Biochemist: The target is the probable GTP-binding protein EngB from Myxococcota: MSRAHPRPKTTFVTSAASPKDFPPPSLPELAVVGRSNVGKSSLINALVGQDGLARTSRTPGRTQLINWFHVEAKPPFHLVDLPGYGYAKVPAGMRDSWKPLIESYLSKRTTLAGVLLLIDVRRGAEVEELDFVPWLAERQVPIVVALTKSDKLAKNKRMLEVTRARQALSLTRDPYAVSVQDGETIEPVWRALIKLVQPA

The starting nanobody, numbered sequentially along its chain, is: QVQLAETGGGLVQPGGARTLSCAASESIFRKFDMGWYRQAPGKPRELVAEITRDGRTNYGDSLKGRFTISRDNAANTVNLQMNNLAPEDTALYYCNAARELVQVTLEYWGQGTQVTVSS

Computed backbone of the complex, before any changes:
């Protein structure tokens, strides 16, 4: 198999709690986003090969920060860990599915090369993702969709959920079904991401 | 709002020639693959010609040699030169722009311009 995932080294660069804290643009950036508890930290660690690197705080309700990591890939890039959304149900009349910090980063960041959107395979796409995907597409932001925790479903049910997510999000290609326990599921996501940071 | 604007349609005698033009914004022109499609009444839409943002061309079957697609970088237009027109070329001609965003394809279509070849 010539497709083994390389798991490049990473180092923490900085964090931001507000747009004024965003570091100066430099390397191409790949942002990772998803609902709280989607398995984002575990997937990041599988992609870049260093356990715990994606952890940002021990505080409950946590990751209210955007975190930049330098990734020693070819080419090098920054991985940008965005805060989870949808942590609690929102009453009617109070919208907070997208945090203002996430929107500010995605709408203004000139070095953004693409977004990895994570969806728990058992939950499927919900209102936030149904709004989010067309919002990014209108801004011509490349979108890679991965269904996390896919090992929790039998293979035939997994394939059904892939089709449901593709149709719900109006994707022209299937989202990736991934499990951090199965590195063969990680490699296609890595290849899609590294393509986005290649020089034009 | 992004729009594609087709011009150049109309009535043409058999054996005649006509150039269609599709104007696009600079951002569309620079980053999208563009093309021409046509649809005659009661028939499916079919590829006429396409040209990538870096200039590679592809033509529908049997149309190469009669039809030529080109980019005009100064005008931000994609042009379709049609020669030796026949009644079977009568159709509504659409400009298309497309860009793949990995698992999403962003596409724009013009409103179409009618080409009618009368006997």
């Amino acid at each position: 198999m010539s497709r083994a995932h390389p798991r490049p080294k990473t180092t923490f660069v900085t964090s931001a709690a507000s747009p004024k804290d965003f570091p100066p643009p430099s390397l191409p950036e790949l942002a990772v986003v998803g609902r709280s508890n989607v398995g984002k930290s575990s997937l990041i660690n599988a992609l870049v090969g260093q356990d715990g690197l994606a952890r940002t705080s021990r505080t409950p309700g946590r990751t209210q920060l955007i975190n930049w990591f330098h990734v020693e890939a070819k080419p090098p890039f920054h991985l940008v860990d965005l805060p989870g959304y949808g942590y609690a149900k929102v009453p009617a009349g109070m919208r907070d599915s997208w945090k203002p910090l996430i929107e500010s980063y995605l709408s203004k960041r000139t070095t953004l090369a693409g977004v990895l959107l994570l969806i728990d395979v058992r939950r499927g796409a919900e209102v936030e993702e149904l709004d989010f995907v067309p919002w990014l597409a209108e801004r011509q932001v490349p979108i890679v969709v991965a269904l996390t925790k896919s090992d929790k479903l039998a293979k035939n049910k997994r394939m059904l959920e892939v089709t449901r997510a593709r149709q719900a999000l109006s994707l022209t290609r299937d989202p990736y079904a991934v499990s951090v326990q199965d590195g063969e599921t990680i490699e296609p996501v890595w290849r899609a991401l590294i393509k986005l940071v290649q020089p034009a | 709002q992004v729009q594609l604007a087709e011009t150049g349609g109309g009535l043409v005698q058999p054996g005649g020639a006509r150039t269609l033009s599709c104007a696009a914004s600079e951002s569309i022109f620079r980053k999208f693959d563009m093309g021409w499609y046509r649809q005659a009444p009661g028939k499916p839409r079919e590829l006429v010609a396409e040209i990538t943002r870096d200039g590679r061309t592809n033509y529908g079957d049997s149309l190469k040699g009669r039809f030529t697609i080109s980019r005009d970088n100064a005008a931000n237009t994609v042009n379709l030169q049609m020669n030796n027109l026949a009644p079977e070329d009568t159709a509504l001609y659409y400009c298309n722009a497309a860009r793949e965003l990995v698992q999403v394809t962003l596409e724009y279509w013009g409103q179409g311009t009618q080409v009618t070849v009368s006997s």

Structural biologist: All structures and binding effects here are predicted by computer, not measured.

Biochemist: In the binder, Phe32 and Leu106 touch target Gln140, Glu100 forms a salt bridge with target Arg173, and Leu101 lies against target Ala137 and residues 140 to 142. Is binding gained or reduced with p.Phe32Ser, p.Glu100Ala, p.Leu101Lys and p.Leu106Thr?

Structural biologist: Reduced, the prediction says, and no reliable pose emerges. Losing three hydrophobic side chains and a charge pair could explain it, though their effects can't be separated. The starting design remains the template, the best design so far.

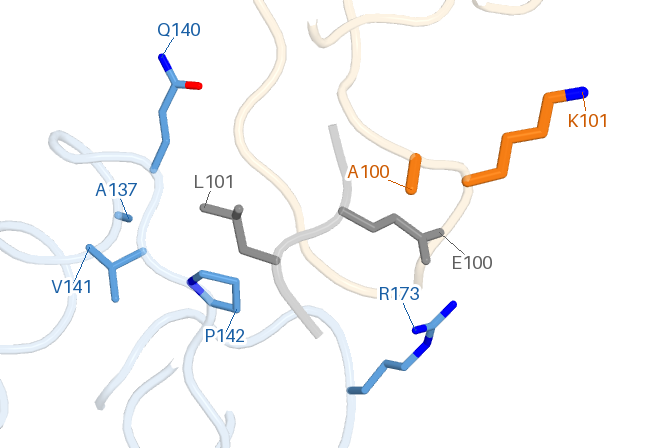
The substitutions p.Leu101Lys and p.Glu100Ala are overlaid on the template's pose near target Gln140 and Arg173, with old side chains gray, new ones orange and target residues blue. These views use one predicted model apiece and draw its polar contacts as dashes; a bond that most other predictions lack is treated as absent in the text.

Biochemist: Binder Phe32 touches target Gln140, and Arg99 hydrogen-bonds to it. Val102 meets target Val144 and Leu196, while Thr105 hydrogen-bonds to target Thr172. Judge the variant with p.Phe32Asn, p.Arg99Asn, p.Val102Thr and p.Thr105Leu: does binding drop?

Structural biologist: Yes, predicted binding drops, so the template stays. The pose is uncertain, but a hydroxyl in a nonpolar patch, a missing ring or lost hydrogen bonds might contribute.

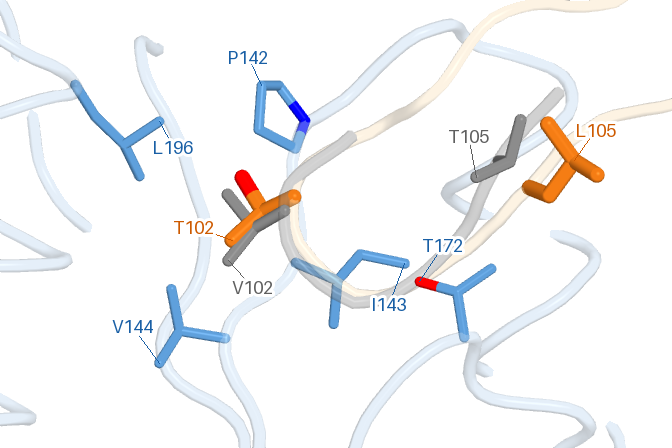
The substitutions p.Val102Thr and p.Thr105Leu appear with target Val144, Thr172 and Leu196.

Biochemist: Is p.Val102Phe alone likely to hurt the interaction? That CDR3 valine touches target Val144 and Leu196, and its backbone bonds to target Arg173.

Structural biologist: No, it is predicted to help, and this becomes the template. Phe102 keeps those contacts and adds target Ile143, Tyr176 and Ala192, probably filling the hydrophobic space between strand and helix more fully. Binder Gln103 gains a backbone hydrogen bond with target Ile143, although the binder's Glu100 salt bridge and Thr105 hydrogen bond disappear.

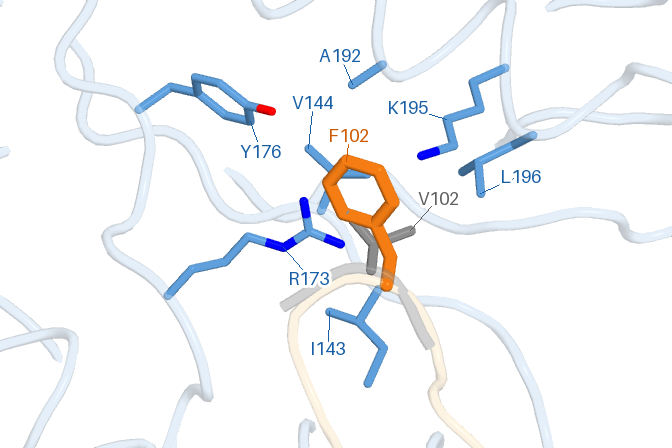
The substitution p.Val102Phe is shown among target Ile143, Val144, Tyr176, Ala192 and Leu196.

Biochemist: After p.Phe102Met replaces the ring in that hydrophobic patch, does binding go down?

Structural biologist: No, it stays about level in the model. Methionine still reaches target Val144, Ala192 and Leu196, and binder Glu100 regains its salt bridge. A long nonpolar chain apparently can stand in for the ring. The template keeps Phe102.

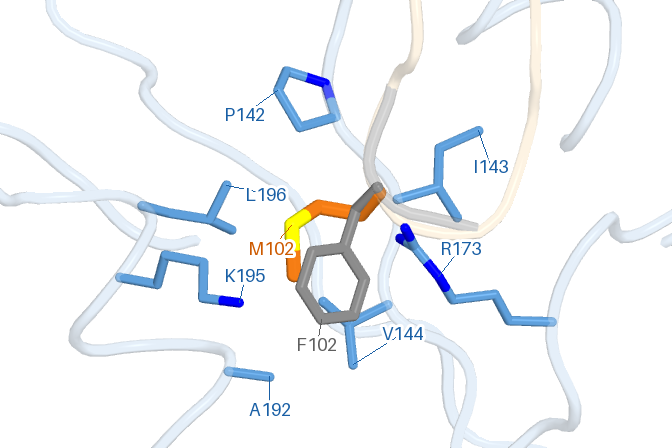
The substitution p.Phe102Met is shown with target Val144, Ala192 and Leu196.

Biochemist: Phe32, in the binder's CDR1, rests against target Gln140. Does p.Phe32Asn by itself reduce binding?

Structural biologist: Yes, it sharply reduces predicted binding and is set aside. There is no dependable pose to inspect, but the ring may give Gln140 a broad surface that a small polar amide can't supply.

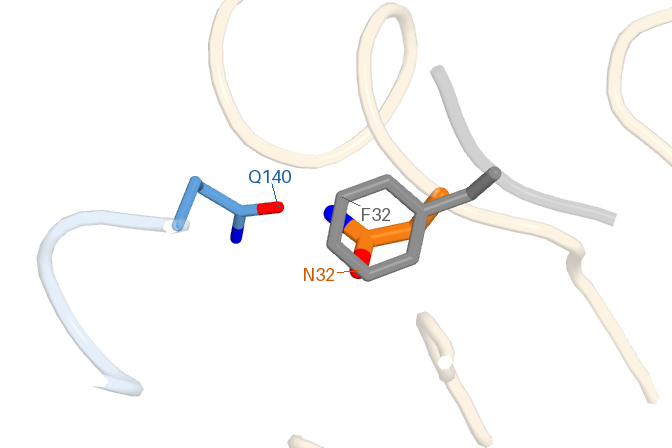
The substitution p.Phe32Asn appears beside target Gln140.

Biochemist: Binder Arg99 hydrogen-bonds to that same glutamine from CDR3. What is the expected affinity change for p.Arg99Ala?

Structural biologist: A predicted decrease, so arginine stays. Alanine makes no lasting contact with the target, presumably because it is too short to reach Gln140.

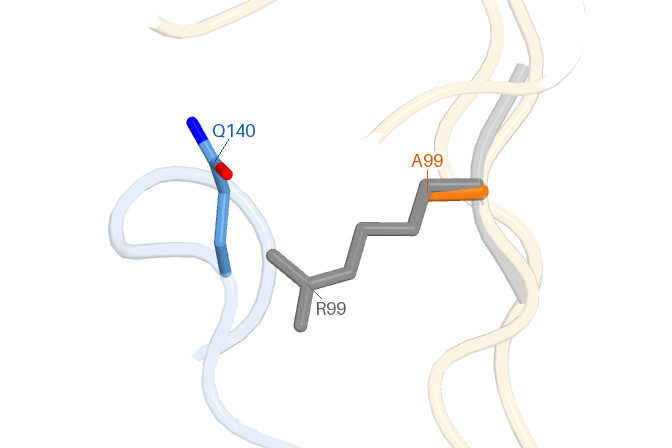
The substitution p.Arg99Ala appears beside target Gln140.

Biochemist: Binder Ser27 has no stable contact, Phe32 meets target Gln140, Phe102 covers the patch around target Val144, and Tyr108 grazes target Glu138. Is binding gained or reduced with p.Ser27Lys, p.Phe32Val, p.Phe102Leu and p.Tyr108Arg?

Structural biologist: Greatly reduced, by prediction, with no settled pose, and none is kept. Losing the Phe32 ring is a plausible cause, given the asparagine result, so this says little about leucine at 102.

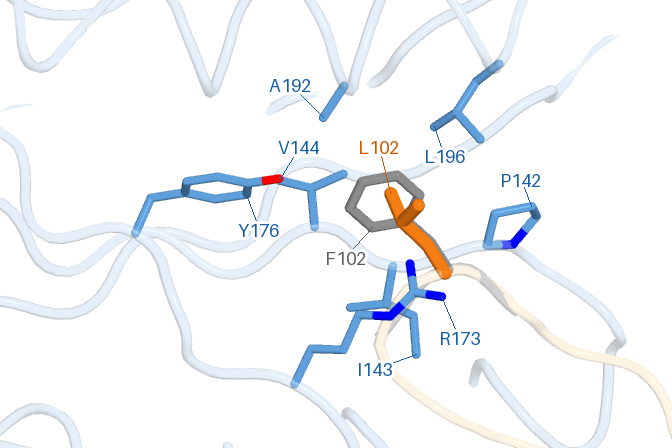
The substitution p.Phe102Leu is shown with target Val144, Tyr176, Ala192 and Leu196.

Biochemist: Binder Gln103 hydrogen-bonds to the target backbone at Ile143, Val145, Thr172 and Asp174. Val104 touches target Ile143, Leu106 touches target Ala137, and Arg56 has no regular partner. Judge p.Arg56Asp, p.Gln103Phe, p.Val104Gly and p.Leu106Pro together: does binding drop?

Structural biologist: Yes, predicted binding drops steeply, and the template stands. The binder can't be placed reliably. Glycine loosens a backbone and proline constrains it, so CDR3 may lose its shape, but no single substitution can be blamed.

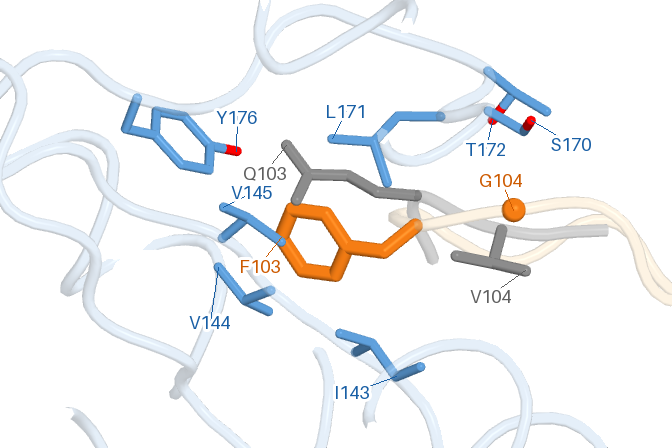
The substitutions p.Gln103Phe and p.Val104Gly are overlaid on the template's pose near target Ile143, Val145 and Thr172.

Biochemist: Binder Leu101 nestles against target Ala137, Gln140, Val141 and Pro142, pairing its backbone with target Ile143. Is p.Leu101Arg likely to hurt?

Structural biologist: Yes, it is predicted to hurt badly, leaving no convincing pose, so leucine stays. A long, charged side chain probably fits poorly in this largely nonpolar niche and may disturb the backbone pairing.

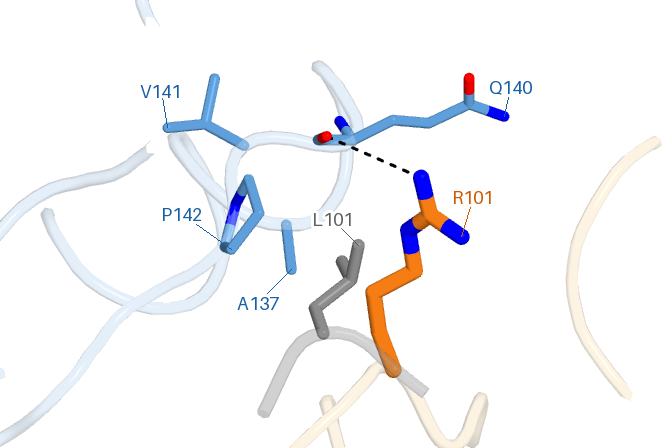
The substitution p.Leu101Arg is shown with target Ala137, Gln140, Val141 and Pro142.

Biochemist: After p.Arg99Trp replaces the arginine bonded to target Gln140, does binding go down?

Structural biologist: Yes, computed binding goes far down, and the variant is discarded. No trustworthy pose shows why, though the rigid indole may be too bulky beside Gln140.

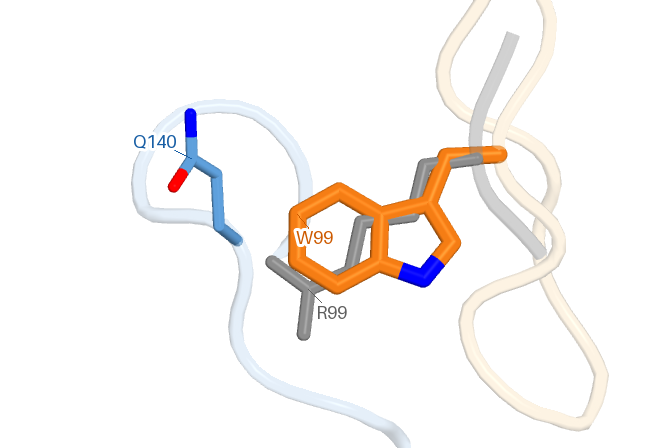
The substitution p.Arg99Trp appears beside target Gln140.

Biochemist: Binder Arg53 and Asn58, in CDR2, make no persistent contact. Arg99 bonds to target Gln140, and the Gln103 side chain to the backbone of target Val145 and Asp174. What affinity change is expected for p.Arg53Lys, p.Asn58Ser, p.Arg99Leu and p.Gln103Phe?

Structural biologist: A predicted increase, and all four enter the template. Lys53 and Ser58 still lack stable contacts. Leu99 leans on target Gln140, which gains a hydrogen bond from binder Lys31. Phe103 keeps the backbone pairing with target Ile143 and Thr172 and lies against target Val144, Val145, Leu171, Pro175 and Tyr176, among others. That nonpolar packing may outweigh the lost hydrogen bonds, but the gain belongs to the set.

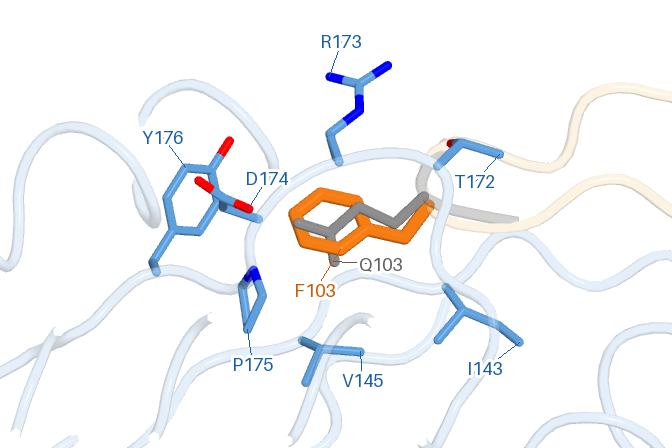
The substitution p.Gln103Phe is shown among target Ile143, Val145, Pro175 and Tyr176.

Biochemist: With binder Phe103 lodged between that target strand and loop, is binding gained or reduced with p.Phe103Asp?

Structural biologist: Heavily reduced in the prediction, so it isn't kept. Aspartate forms a salt bridge with target Arg173 and a hydrogen bond with target Tyr176, but the packing and backbone pairing at 103 vanish. The new polar contacts seem a poor exchange.

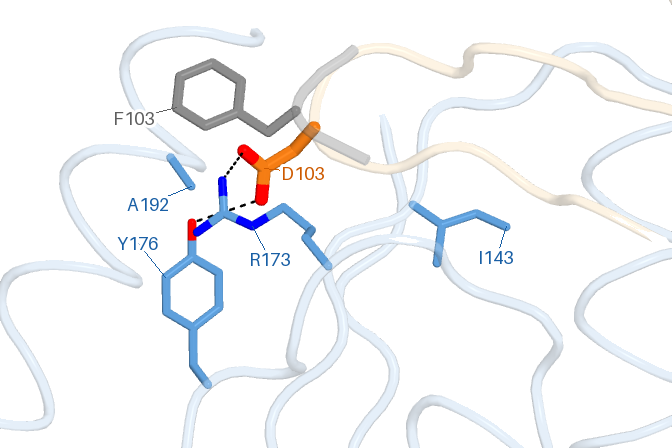
The substitution p.Phe103Asp is shown near target Arg173 and Tyr176, with the template overlaid on the variant's pose.

Biochemist: Binder Phe103 occupies that pocket, Val104 touches target Ile143, Leu106 meets target Ala137 and Glu138, and Tyr108 just brushes that glutamate. Judge p.Phe103Tyr, p.Val104Met, p.Leu106Phe and p.Tyr108Arg: does binding drop?

Structural biologist: Yes, modelled binding drops sharply, without a clear pose, and the template is unchanged. A buried hydroxyl at 103 or crowding from larger neighbours could be responsible, but neither is isolated here.

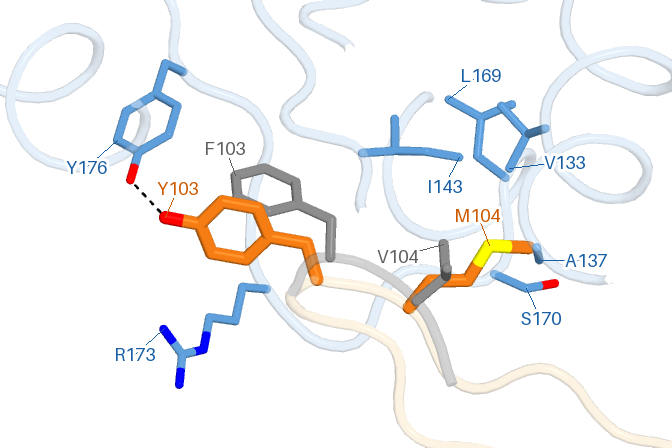
The substitutions p.Phe103Tyr and p.Val104Met appear with target Ala137, Ile143, Arg173 and Tyr176.

Biochemist: Does p.Phe103Met reduce binding? It removes the ring touching target residues 143 to 145, Leu171, Arg173, Pro175 and Tyr176.

Structural biologist: No, it increases predicted binding and joins the template. Met103 retains the backbone bonds and all that packing except against Ile143. Binder Phe102 now leans on target Arg173 but loses contacts with target Thr172 and Lys195. These changes don't clearly explain the gain; a flexible chain may simply fit with less strain.

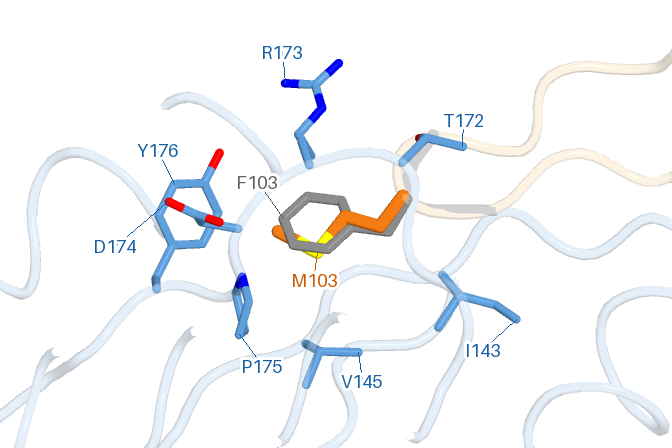
The substitution p.Phe103Met is shown among target Val145, Thr172, Pro175 and Tyr176.

Biochemist: Binder Lys31 bonds to target Gln140, Arg56 has no stable contact, and Phe102 and Met103 fill the hydrophobic sites around target Val144. What affinity change is expected for p.Lys31Thr, p.Arg56Ser, p.Phe102Glu and p.Met103Gln?

Structural biologist: A large predicted decrease, with the pose unresolved, so none carries forward. Glutamate facing target Val144 and Leu196 is a likely culprit, since burying charge is costly, though the other substitutions may add to the loss.

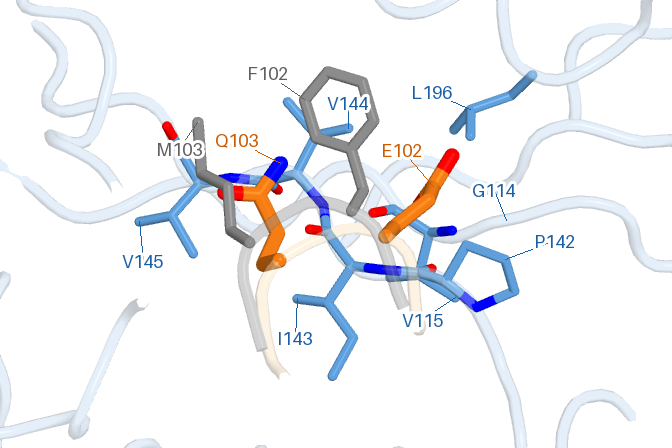
The substitutions p.Met103Gln and p.Phe102Glu are overlaid on the template's pose near target Val144, Val145 and Leu196.

Biochemist: Binder Leu101 touches target Ala137 and residues 140 to 142, and pairs with the target backbone at Ile143. Is binding gained or reduced with p.Leu101Val?

Structural biologist: Strongly reduced, as modelled, so leucine stays. Valine reaches only Ala137 and Gln140 and loses the backbone bond. Target Gln140 also loses its hydrogen bond to binder Lys31 and its packing with binder Phe32 and Leu99. The shorter, beta-branched side chain appears to shift the interface, suggesting that shape matters here as well as hydrophobicity.

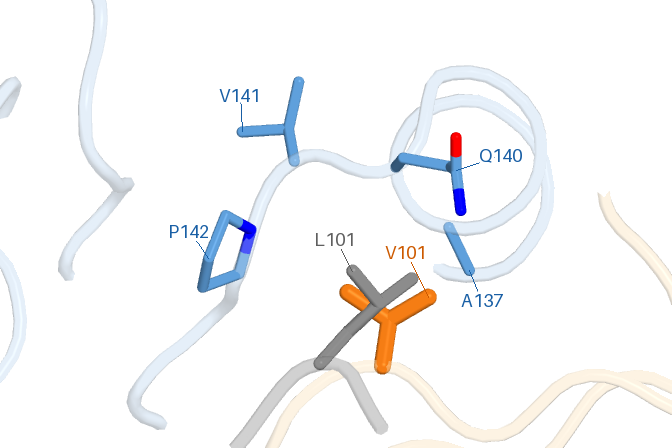
The substitution p.Leu101Val is shown with target Ala137, Gln140, Val141 and Pro142.

Biochemist: Which design comes out best overall?

Structural biologist: The one carrying p.Arg53Lys, p.Asn58Ser, p.Arg99Leu, p.Val102Phe and p.Gln103Met relative to the start. It is predicted to bind far better, with a confidently modelled interface: QVQLAETGGGLVQPGGARTLSCAASESIFRKFDMGWYRQAPGKPRELVAEITKDGRTSYGDSLKGRFTISRDNAANTVNLQMNNLAPEDTALYYCNAALELFMVTLEYWGQGTQVTVSS

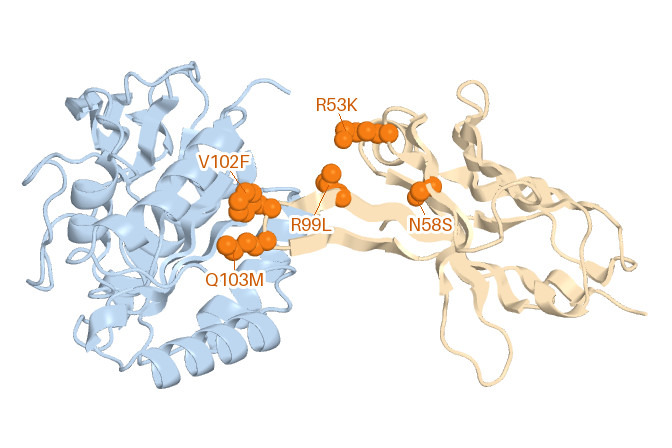
The whole complex shows the target in pale blue and the binder in pale orange, with side chains that differ from the start as orange spheres.

Biochemist: What does this target want from a binder?

Structural biologist: The predictions favor a hydrophobic CDR3 whose backbone pairs with target Ile143 and Thr172. Binder positions 101 to 103 carry the interface: leucine at 101, a large nonpolar residue such as phenylalanine or methionine at 102, and methionine ahead of phenylalanine at 103.

Around target Gln140, they favor the binder's Phe32 ring and a residue at 99 that reaches without excess bulk, such as leucine or arginine. Binder Lys31, Val104, Leu106 and Tyr108 add flanking contacts, though none is varied alone.

They argue against charged side chains at 101 and 103, and probably 102, against valine at 101, against giving up the ring at 32, and against alanine or tryptophan at 99.